Q: The target is PurS, a phosphoribosylformylglycinamidine synthase subunit from Chloroflexota.

Target sequence: MELNMQIKANIYISLKPSVSDPQGLTISQSLQQLGFNGINSVRAGKYIEVTIESPSMKYAEDEINQMCEKLLANPIIEHYKFDLIASD

Starting antibody Fv: VH: EVQLQQSGPGLVKPSQTLSLTCAISGDSIRKYRTLWNWIRQSPSRGLEWLGRTILKDEWQNDYAVSVKSRITINPDTSKNQFSLQLNSVTPEDTAVYYCARIDGDIYDGQAVYSPDVWGQGTMVTVSS VL: QAVVTQPASVSGSPGQSITISCTGTSSDVGGYNYISWYQQHPGKAPKLIIYEVSKRASGISYRFSGSKSGNTASLTISGLQAEDEANYYCSSLGDTLSFGGGTKVTVL

Predicted complex (target, then binder):
Amino acid sequence: MELNMQIKANIYISLKPSVSDPQGLTISQSLQQLGFNGINSVRAGKYIEVTIESPSMKYAEDEINQMCEKLLANPIIEHYKFDLIASD
Amino acid sequence: EVQLQQSGPGLVKPSQTLSLTCAISGDSIRKYRTLWNWIRQSPSRGLEWLGRTILKDEWQNDYAVSVKSRITINPDTSKNQFSLQLNSVTPEDTAVYYCARIDGDIYDGQAVYSPDVWGQGTMVTVSS
Amino acid sequence: QAVVTQPASVSGSPGQSITISCTGTSSDVGGYNYISWYQQHPGKAPKLIIYEVSKRASGISYRFSGSKSGNTASLTISGLQAEDEANYYCSSLGDTLSFGGGTKVTVL
Repeated sequence: MELNMQIKANIYISLKPSVSDPQGLTISQSLQQLGFNGINSVRAGKYIEVTIESPSMKYAEDEINQMCEKLLANPIIEHYKFDLIASD
Repeated sequence: EVQLQQSGPGLVKPSQTLSLTCAISGDSIRKYRTLWNWIRQSPSRGLEWLGRTILKDEWQNDYAVSVKSRITINPDTSKNQFSLQLNSVTPEDTAVYYCARIDGDIYDGQAVYSPDVWGQGTMVTVSS
Repeated sequence: QAVVTQPASVSGSPGQSITISCTGTSSDVGGYNYISWYQQHPGKAPKLIIYEVSKRASGISYRFSGSKSGNTASLTISGLQAEDEANYYCSSLGDTLSFGGGTKVTVL
């Protein structure tokens, strides 16, 4: 019987620096109206947790990369970053 | 906030074993591709990398050639810590010992390494 | 194992720019982009300032910048301040982690 391990991927998706962020701009304006006057910029992004069963950490890395490239991030306008943690 | 807290004795007699422990808070030792290192510093040799343990598909240990015959680094996943043992010490092993994390994330499909967190340092003197 | 060379000392006056070199070989500094720079004040652990040649660590002033050309990495400190007086080390991460010998920066 081959062991599958449970692996948690913590995935962070953000707009590339050159990409306009209308949500971030709106949040910045609203925060300034609430009295937070020291704001230089606001950038909004996504945090996604994926838990998978996988035969290895390398297999999981490849799978999470594919998920990010095919669905979770738009490679034209976004960067993605993730780490993987093996469960006990 | 990730912190590394070192513990272990500061005085070791020649020919004995130096043992140090590095406890991790704010991160998991089971984080894939993260390098958990031991480094030492002395006036005569400056900063000297001793070795590391890393979780890939299995735990992998890499040691500097200069200490390879005497060194062991062990992860302890139940305590979220890793240890250094250096056998048969001499006064030449007197140094400040550091544990350090090189954080390894995947960024746009590629590994990125950031040697961002260091323990507080432990002064170890080897003397009779 | 890889030999990485830094000048022993560099000095400058407040407000000037200084550059510290970190020279290795094509098999370490020249062959890898995992070059880091650390600041160490007396009695303290090294503090990461630059990683991956030119990326500033969190909270590090824009006065610090890094670059690489061939087998030499460089750290530049612009607008030199008294607090910048410290030892500076480079490292190259390849199969092993290699440190330079360190450079004492003096602010005149």

A: All structures and binding effects here are computed rather than measured.

Q: Numbering each chain sequentially, with H: and L: marking the antibody's heavy and light chains, H:Arg30 forms a salt bridge with target Asp88 and hydrogen-bonds to the Ala86 and Ser87 backbone. How is binding affected by H:Arg30Thr?

A: Very negatively, in the prediction. No reliable binding pose emerges, probably because threonine lacks arginine's reach and charge.

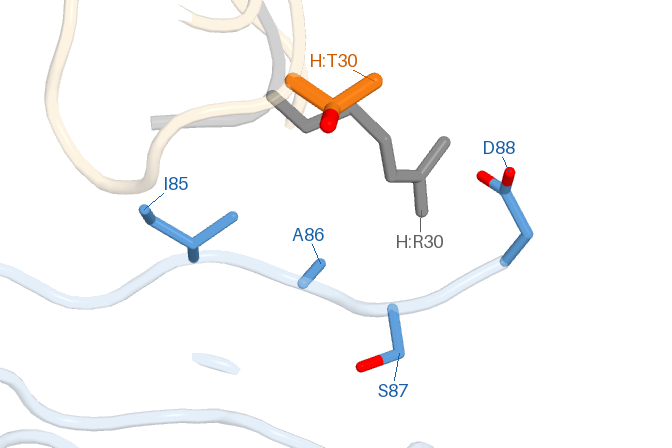
H:Arg30Thr overlaid on the parent's pose, with the old side chain gray, the new one orange, and target Ala86, Ser87 and Asp88 blue. In every panel, a dashed line is a polar contact in that particular model; the text follows the consensus of the predictions, so the two can differ.

Q: H:Asp108 hydrogen-bonds to target His79 and the Tyr80 backbone. Assume H:Asp108Gly is introduced. Is binding predicted to drop?

A: Yes, steeply. The mutant cannot be placed with confidence; glycine presumably forfeits the side-chain bonds and loosens the loop.

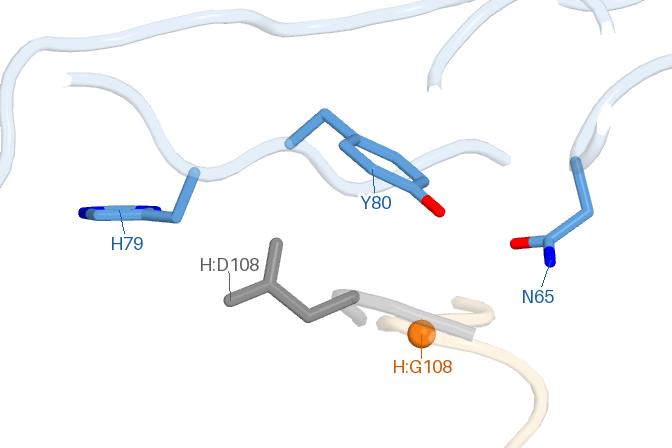
H:Asp108Gly with target His79 and Tyr80.

Q: H:Lys31 rests against target Asp83 and Ile85. Does H:Lys31Asp leave binding unchanged?

A: No, predicted binding falls sharply, with no clear pose. Asp83 likely repels the new negative charge.

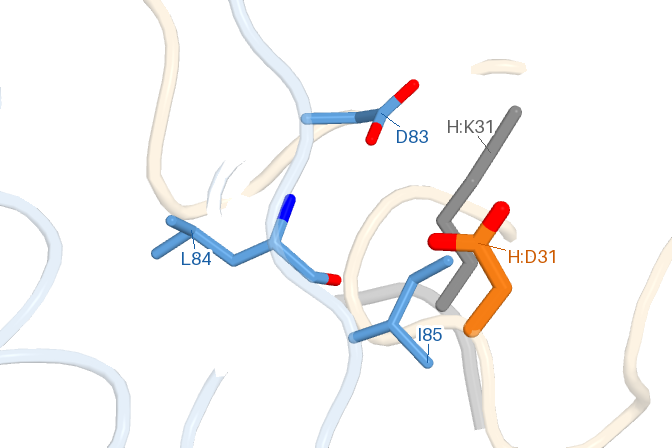
H:Lys31Asp overlaid near target Asp83 and Ile85.

Q: H:Tyr32 contacts target Met57, Glu61 and Leu84; H:Asp57 bonds to Met57's backbone; H:Tyr107 contacts His79 and Lys81. Do H:Tyr32Pro, H:Asp57Lys and H:Tyr107Thr make a better binder?

A: No, a far worse one is predicted, its placement uncertain. Proline may disrupt backbone pairing with Leu84, but any of the three could contribute.

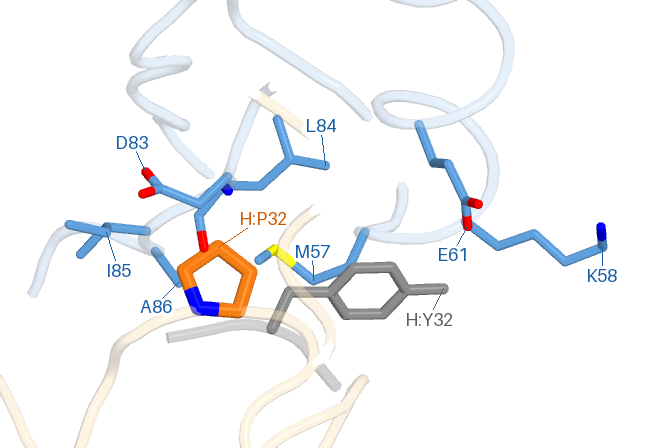
H:Tyr32Pro overlaid near target Met57, Glu61 and Leu84.

Q: H:Asp105 lies against target Lys81, near Asp83. With H:Asp105Ser, plus H:Asp57Leu and H:Asp108Glu at the Met57 and His79 contacts, does the mutant hold on as well?

A: No, it is predicted to hold far less well and has no convincing pose. Disturbed hydrogen bonds at H:57 and H:108 are plausible causes.

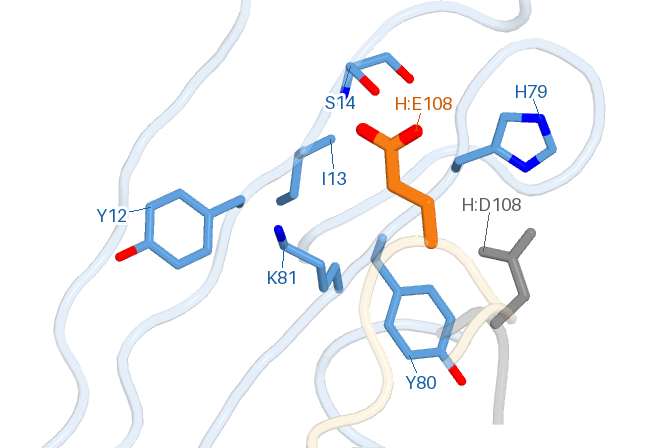
H:Asp108Glu overlaid near target His79, Tyr80 and Lys81.

Q: H:Gly109's backbone bonds to target Tyr80. Is binding worse or better with H:Gly109Phe, plus H:Arg30Asn and H:Tyr32Asn at the Asp88 and Leu84 contacts?

A: Much worse, as modelled, with the docking unresolved. Lost charge, lost aromatic packing and added bulk may all matter.

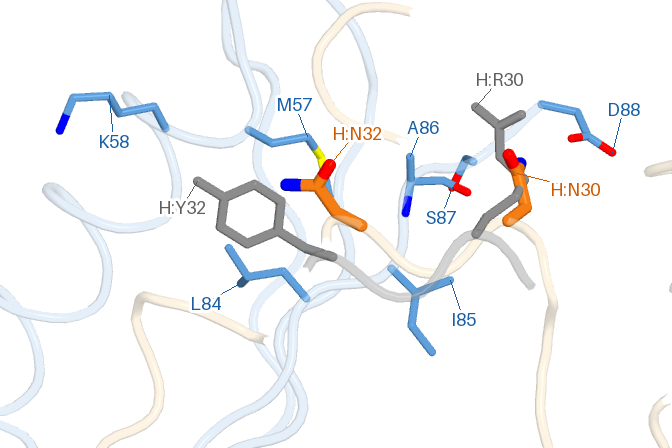
H:Tyr32Asn and H:Arg30Asn overlaid near target Met57, Leu84 and Asp88.

Q: How is binding affected by H:Asp105Gly alone, beside target Lys81 and Asp83?

A: Positively, in the prediction, and this mutant becomes the parent. Glycine only grazes Phe82. H:Arg30 gains packing against Asp88, while its side-chain bond to Ala86 and H:Tyr107's bond to His79 disappear. Relieving repulsion from Asp83 probably outweighs those losses.

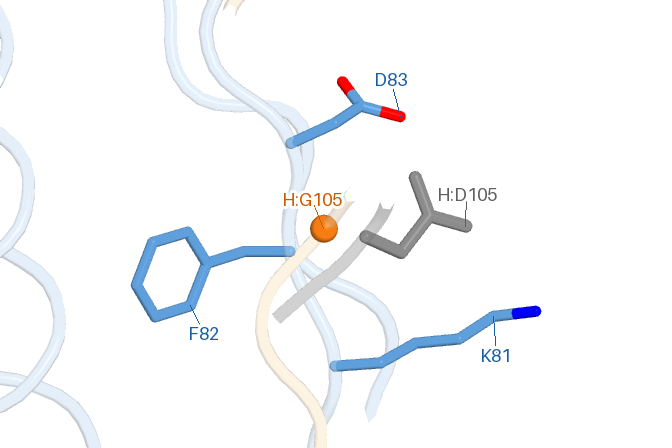
H:Asp105Gly with target Lys81, Phe82 and Asp83.

Q: Assume H:Arg30Thr, H:Tyr32Asp and H:Asp108Ser replace the residues touching target Asp88, Leu84 and His79. Is binding predicted to drop?

A: Yes, greatly, leaving no dependable pose. H:Arg30Thr is already damaging alone, and the others probably remove further anchors.

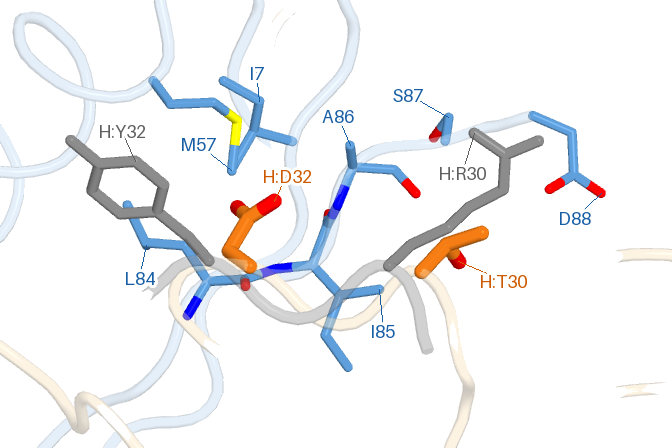
H:Tyr32Asp and H:Arg30Thr overlaid near target Met57, Leu84 and Asp88.

Q: Does H:Asp108Trp, at the contact with target His79 and Tyr80, leave binding unchanged?

A: No, computed binding goes far down and the pose is uncertain. A bulky ring seems a poor replacement for a compact hydrogen-bonding group.

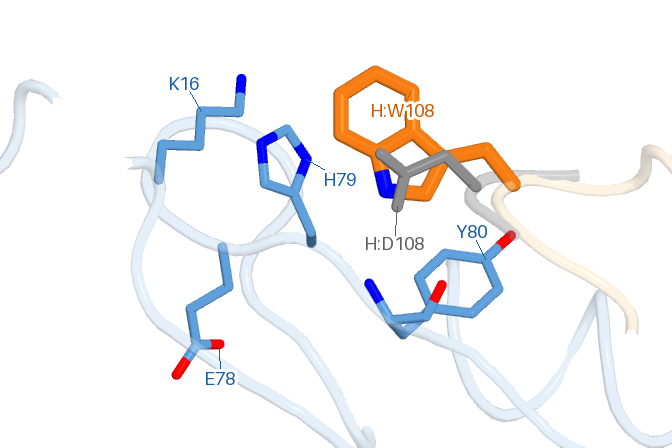
H:Asp108Trp with target Glu78, His79 and Tyr80.

Q: H:Leu55 brushes target Ala86, while H:Tyr107 and H:Asp108 both touch His79. Do H:Leu55Asn, H:Tyr107Trp and H:Asp108Arg make a better binder?

A: No, a much worse one is expected, without a settled pose. Losing H:Asp108 might suffice, though the effects cannot be separated.

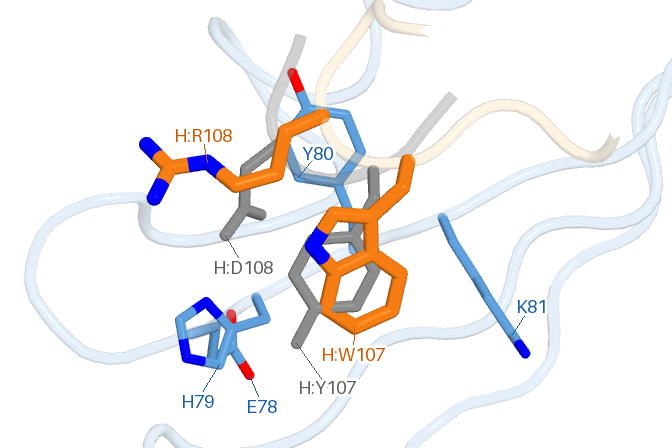
H:Asp108Arg and H:Tyr107Trp with target His79, Tyr80 and Lys81.

Q: H:Ile106 sits against target Glu61 and Phe82, pairing backbones with the latter. Does the H:Ile106Tyr mutant hold on as well?

A: No, its predicted hold is far weaker. Those contacts persist, tyrosine adds a hydrogen bond to Glu61, and H:Tyr107 regains its His79 bond, so the contacts don't explain the loss.

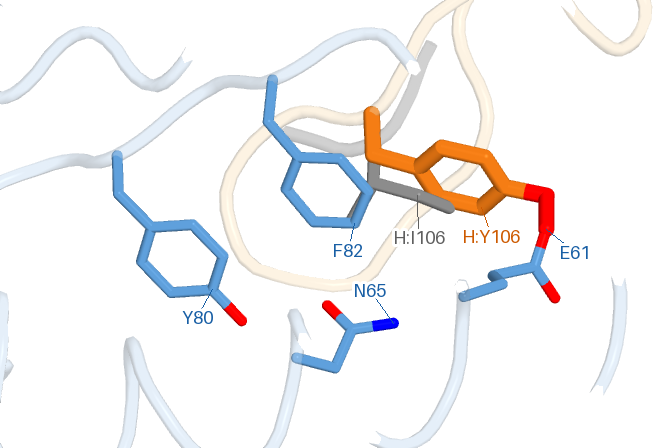
H:Ile106Tyr with target Glu61 and Phe82.

Q: At that same contact with target Glu61 and Phe82, is binding worse or better with H:Ile106Val?

A: Better, as modelled, making this the parent. Valine keeps the packing and backbone bond; H:Tyr107 regains its His79 bond, while H:Arg30 loses packing against Asp88. The smaller side chain may fit more easily.

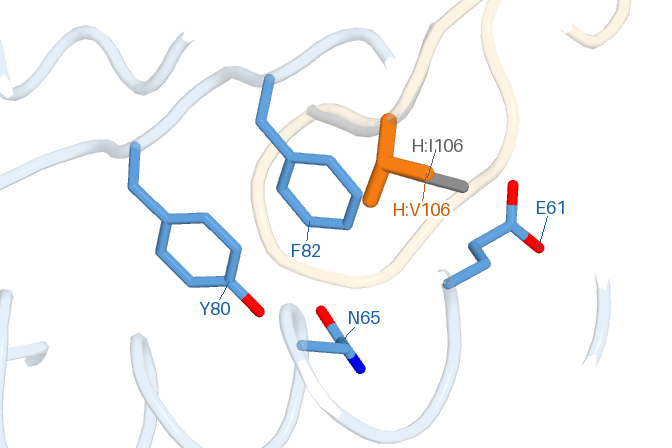
H:Ile106Val with target Glu61 and Phe82.

Q: H:Gly105 grazes target Phe82, while H:Leu35 and L:Leu97 make no consistent target contact. How is binding affected by H:Leu35Gly, H:Gly105Trp and L:Leu97Met?

A: Predicted binding improves, and all three are carried forward. Tryptophan lies against Lys81, while the other two still lack steady contacts. H:Arg30 packs against Asp88 again, and H:Asp57 bonds to Lys58's backbone. An aromatic ring suits lysine's long, cationic side chain, but its contribution isn't isolated.

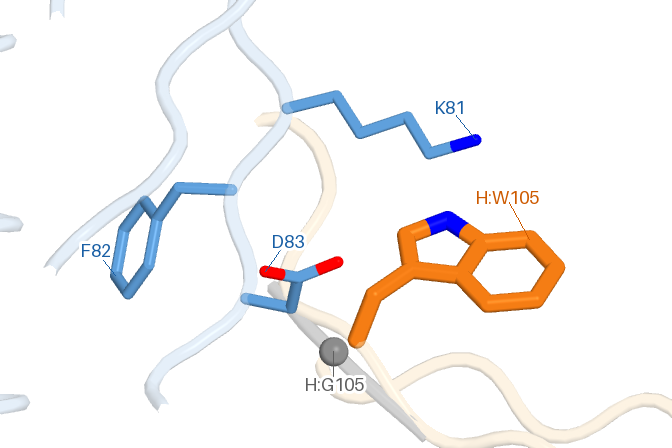
H:Gly105Trp with target Lys81, Phe82 and Asp83.

Q: Assume H:Tyr32His, H:Asp57Val and H:Asp108Met replace the residues touching target Leu84, Lys58 and His79. Is binding predicted to drop?

A: Yes, severely, and no trustworthy pose remains. Valine and methionine probably cannot replace the aspartates' hydrogen bonds, and histidine offers less packing surface.

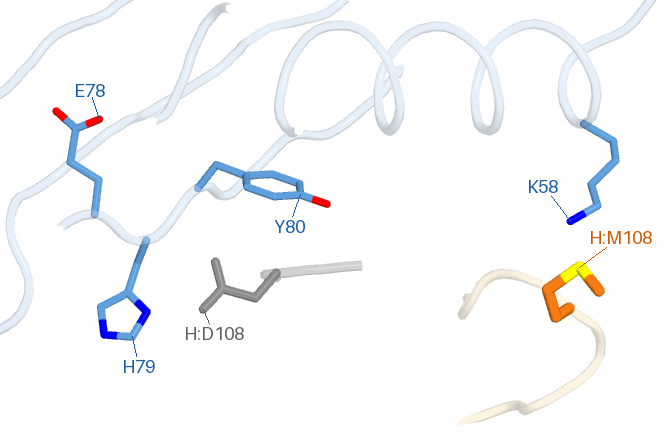
H:Asp108Met overlaid near target His79 and Tyr80.

Q: H:Lys31 now forms a salt bridge with target Asp83, H:Asp57 bonds to Lys58, and H:Val106 touches Glu61 and Phe82. Do H:Lys31Arg, H:Asp57Glu and H:Val106Ile leave binding unchanged?

A: No, computed binding goes down. Arginine touches Ile85 but not Asp83, glutamate bonds to the Met57 and Lys58 backbone, and isoleucine keeps valine's contacts. H:Ser28 loses contact with Ile85, and H:Arg30 with Ala86. The missing salt bridge and the return to isoleucine are both suspects.

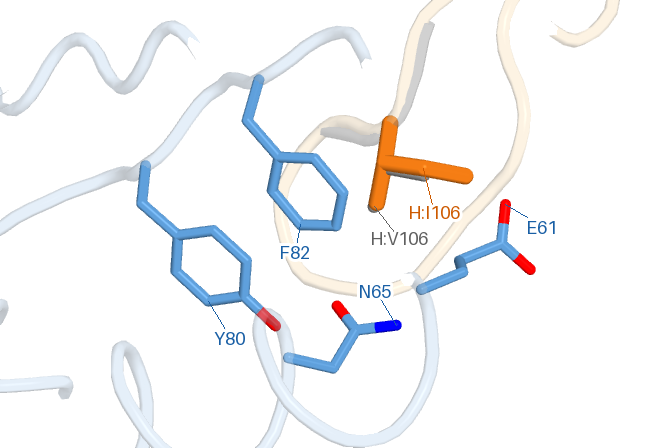
H:Val106Ile with target Glu61 and Phe82.

Q: H:Tyr32 nestles against target Met57, Glu61 and Leu84. Does the H:Tyr32Lys mutant hold on as well?

A: No, far less well in the prediction. Lysine finds no stable contact and the antibody shifts: H:Trp105 picks up Tyr12, Phe82 and Asp83, while H:Ser28 leaves Ile85 and H:Arg30 leaves Ala86. The tyrosine ring likely helps seat this loop.

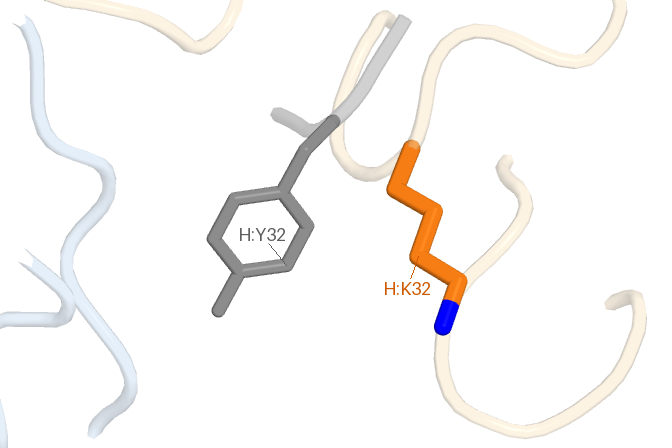
H:Tyr32Lys, with the parent overlaid on the mutant's pose.

Q: Is binding worse or better with H:Gly109Val, where the backbone bonds to target Tyr80?

A: Far worse, as modelled, with no well-defined pose. The loop may need glycine's small size or unusual backbone angles.

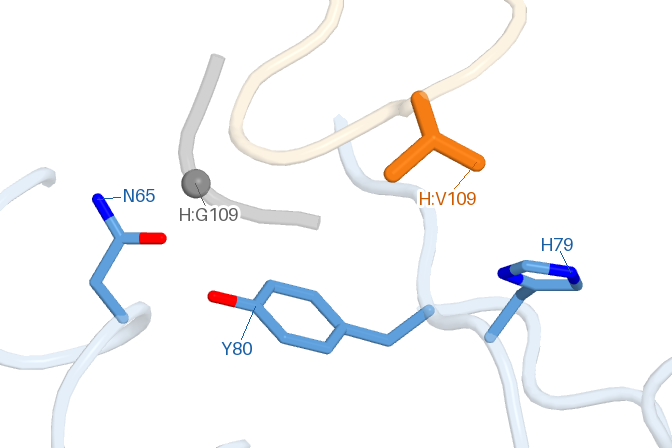
H:Gly109Val overlaid near target Asn65, His79 and Tyr80.

Q: H:Val106 pairs backbones with target Phe82. Does H:Val106Pro make a better binder?

A: No, a much worse one is predicted, and its placement is unreliable. Proline lacks an amide hydrogen and restricts the backbone, which probably breaks the pairing.

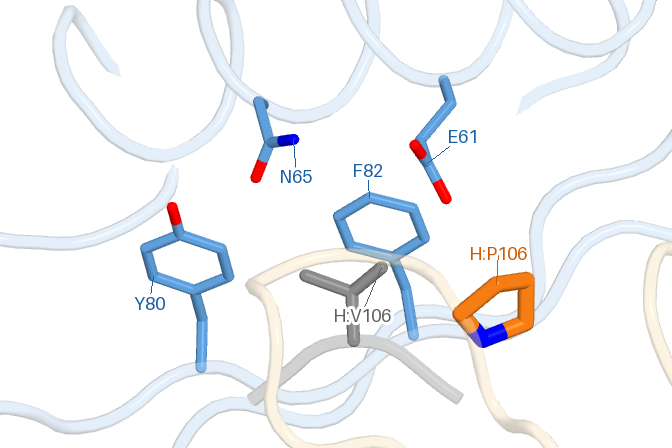
H:Val106Pro overlaid near target Glu61 and Phe82.

Q: Which design comes out best overall?

A: The one carrying H:Leu35Gly, H:Asp105Trp, H:Ile106Val and L:Leu97Met. It has a confidently modelled interface and is predicted to bind far better than the starting antibody.

Its sequence: VH: EVQLQQSGPGLVKPSQTLSLTCAISGDSIRKYRTGWNWIRQSPSRGLEWLGRTILKDEWQNDYAVSVKSRITINPDTSKNQFSLQLNSVTPEDTAVYYCARIDGWVYDGQAVYSPDVWGQGTMVTVSS VL: QAVVTQPASVSGSPGQSITISCTGTSSDVGGYNYISWYQQHPGKAPKLIIYEVSKRASGISYRFSGSKSGNTASLTISGLQAEDEANYYCSSLGDTMSFGGGTKVTVL

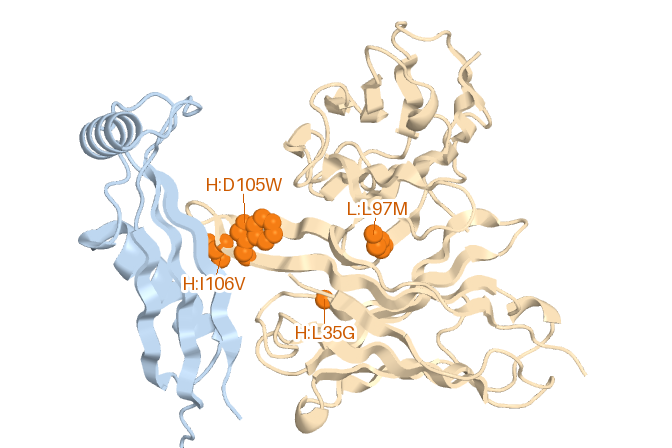
The final complex, with the target pale blue, the binder pale orange and side chains that differ from the start as orange spheres.

Q: What does this target want from a binder?

A: The predictions favor heavy-chain loops that pair backbones with the target's strand: H:108 with Tyr80, H:106 with Phe82, H:32 with Leu84 and H:30 with Ala86. In CDR-H1, they favor positive H:Arg30, H:Lys31 and H:Arg33 facing target Asp88, Asp83 and Glu61, with aromatic H:Tyr32 against Met57 and Leu84.

In CDR-H3, they favor compact, hydrophobic valine at H:106, aspartate at H:108 and glycine at H:109, with H:Tyr107 retained against target His79. At H:105, glycine is preferred to aspartate, and tryptophan does well alongside its two companion substitutions.

They disfavor acidic residues near target Asp83, proline where backbones pair, added bulk at H:106 or H:109, and every mutant here that replaces H:Arg30, H:Tyr32 or H:Asp108.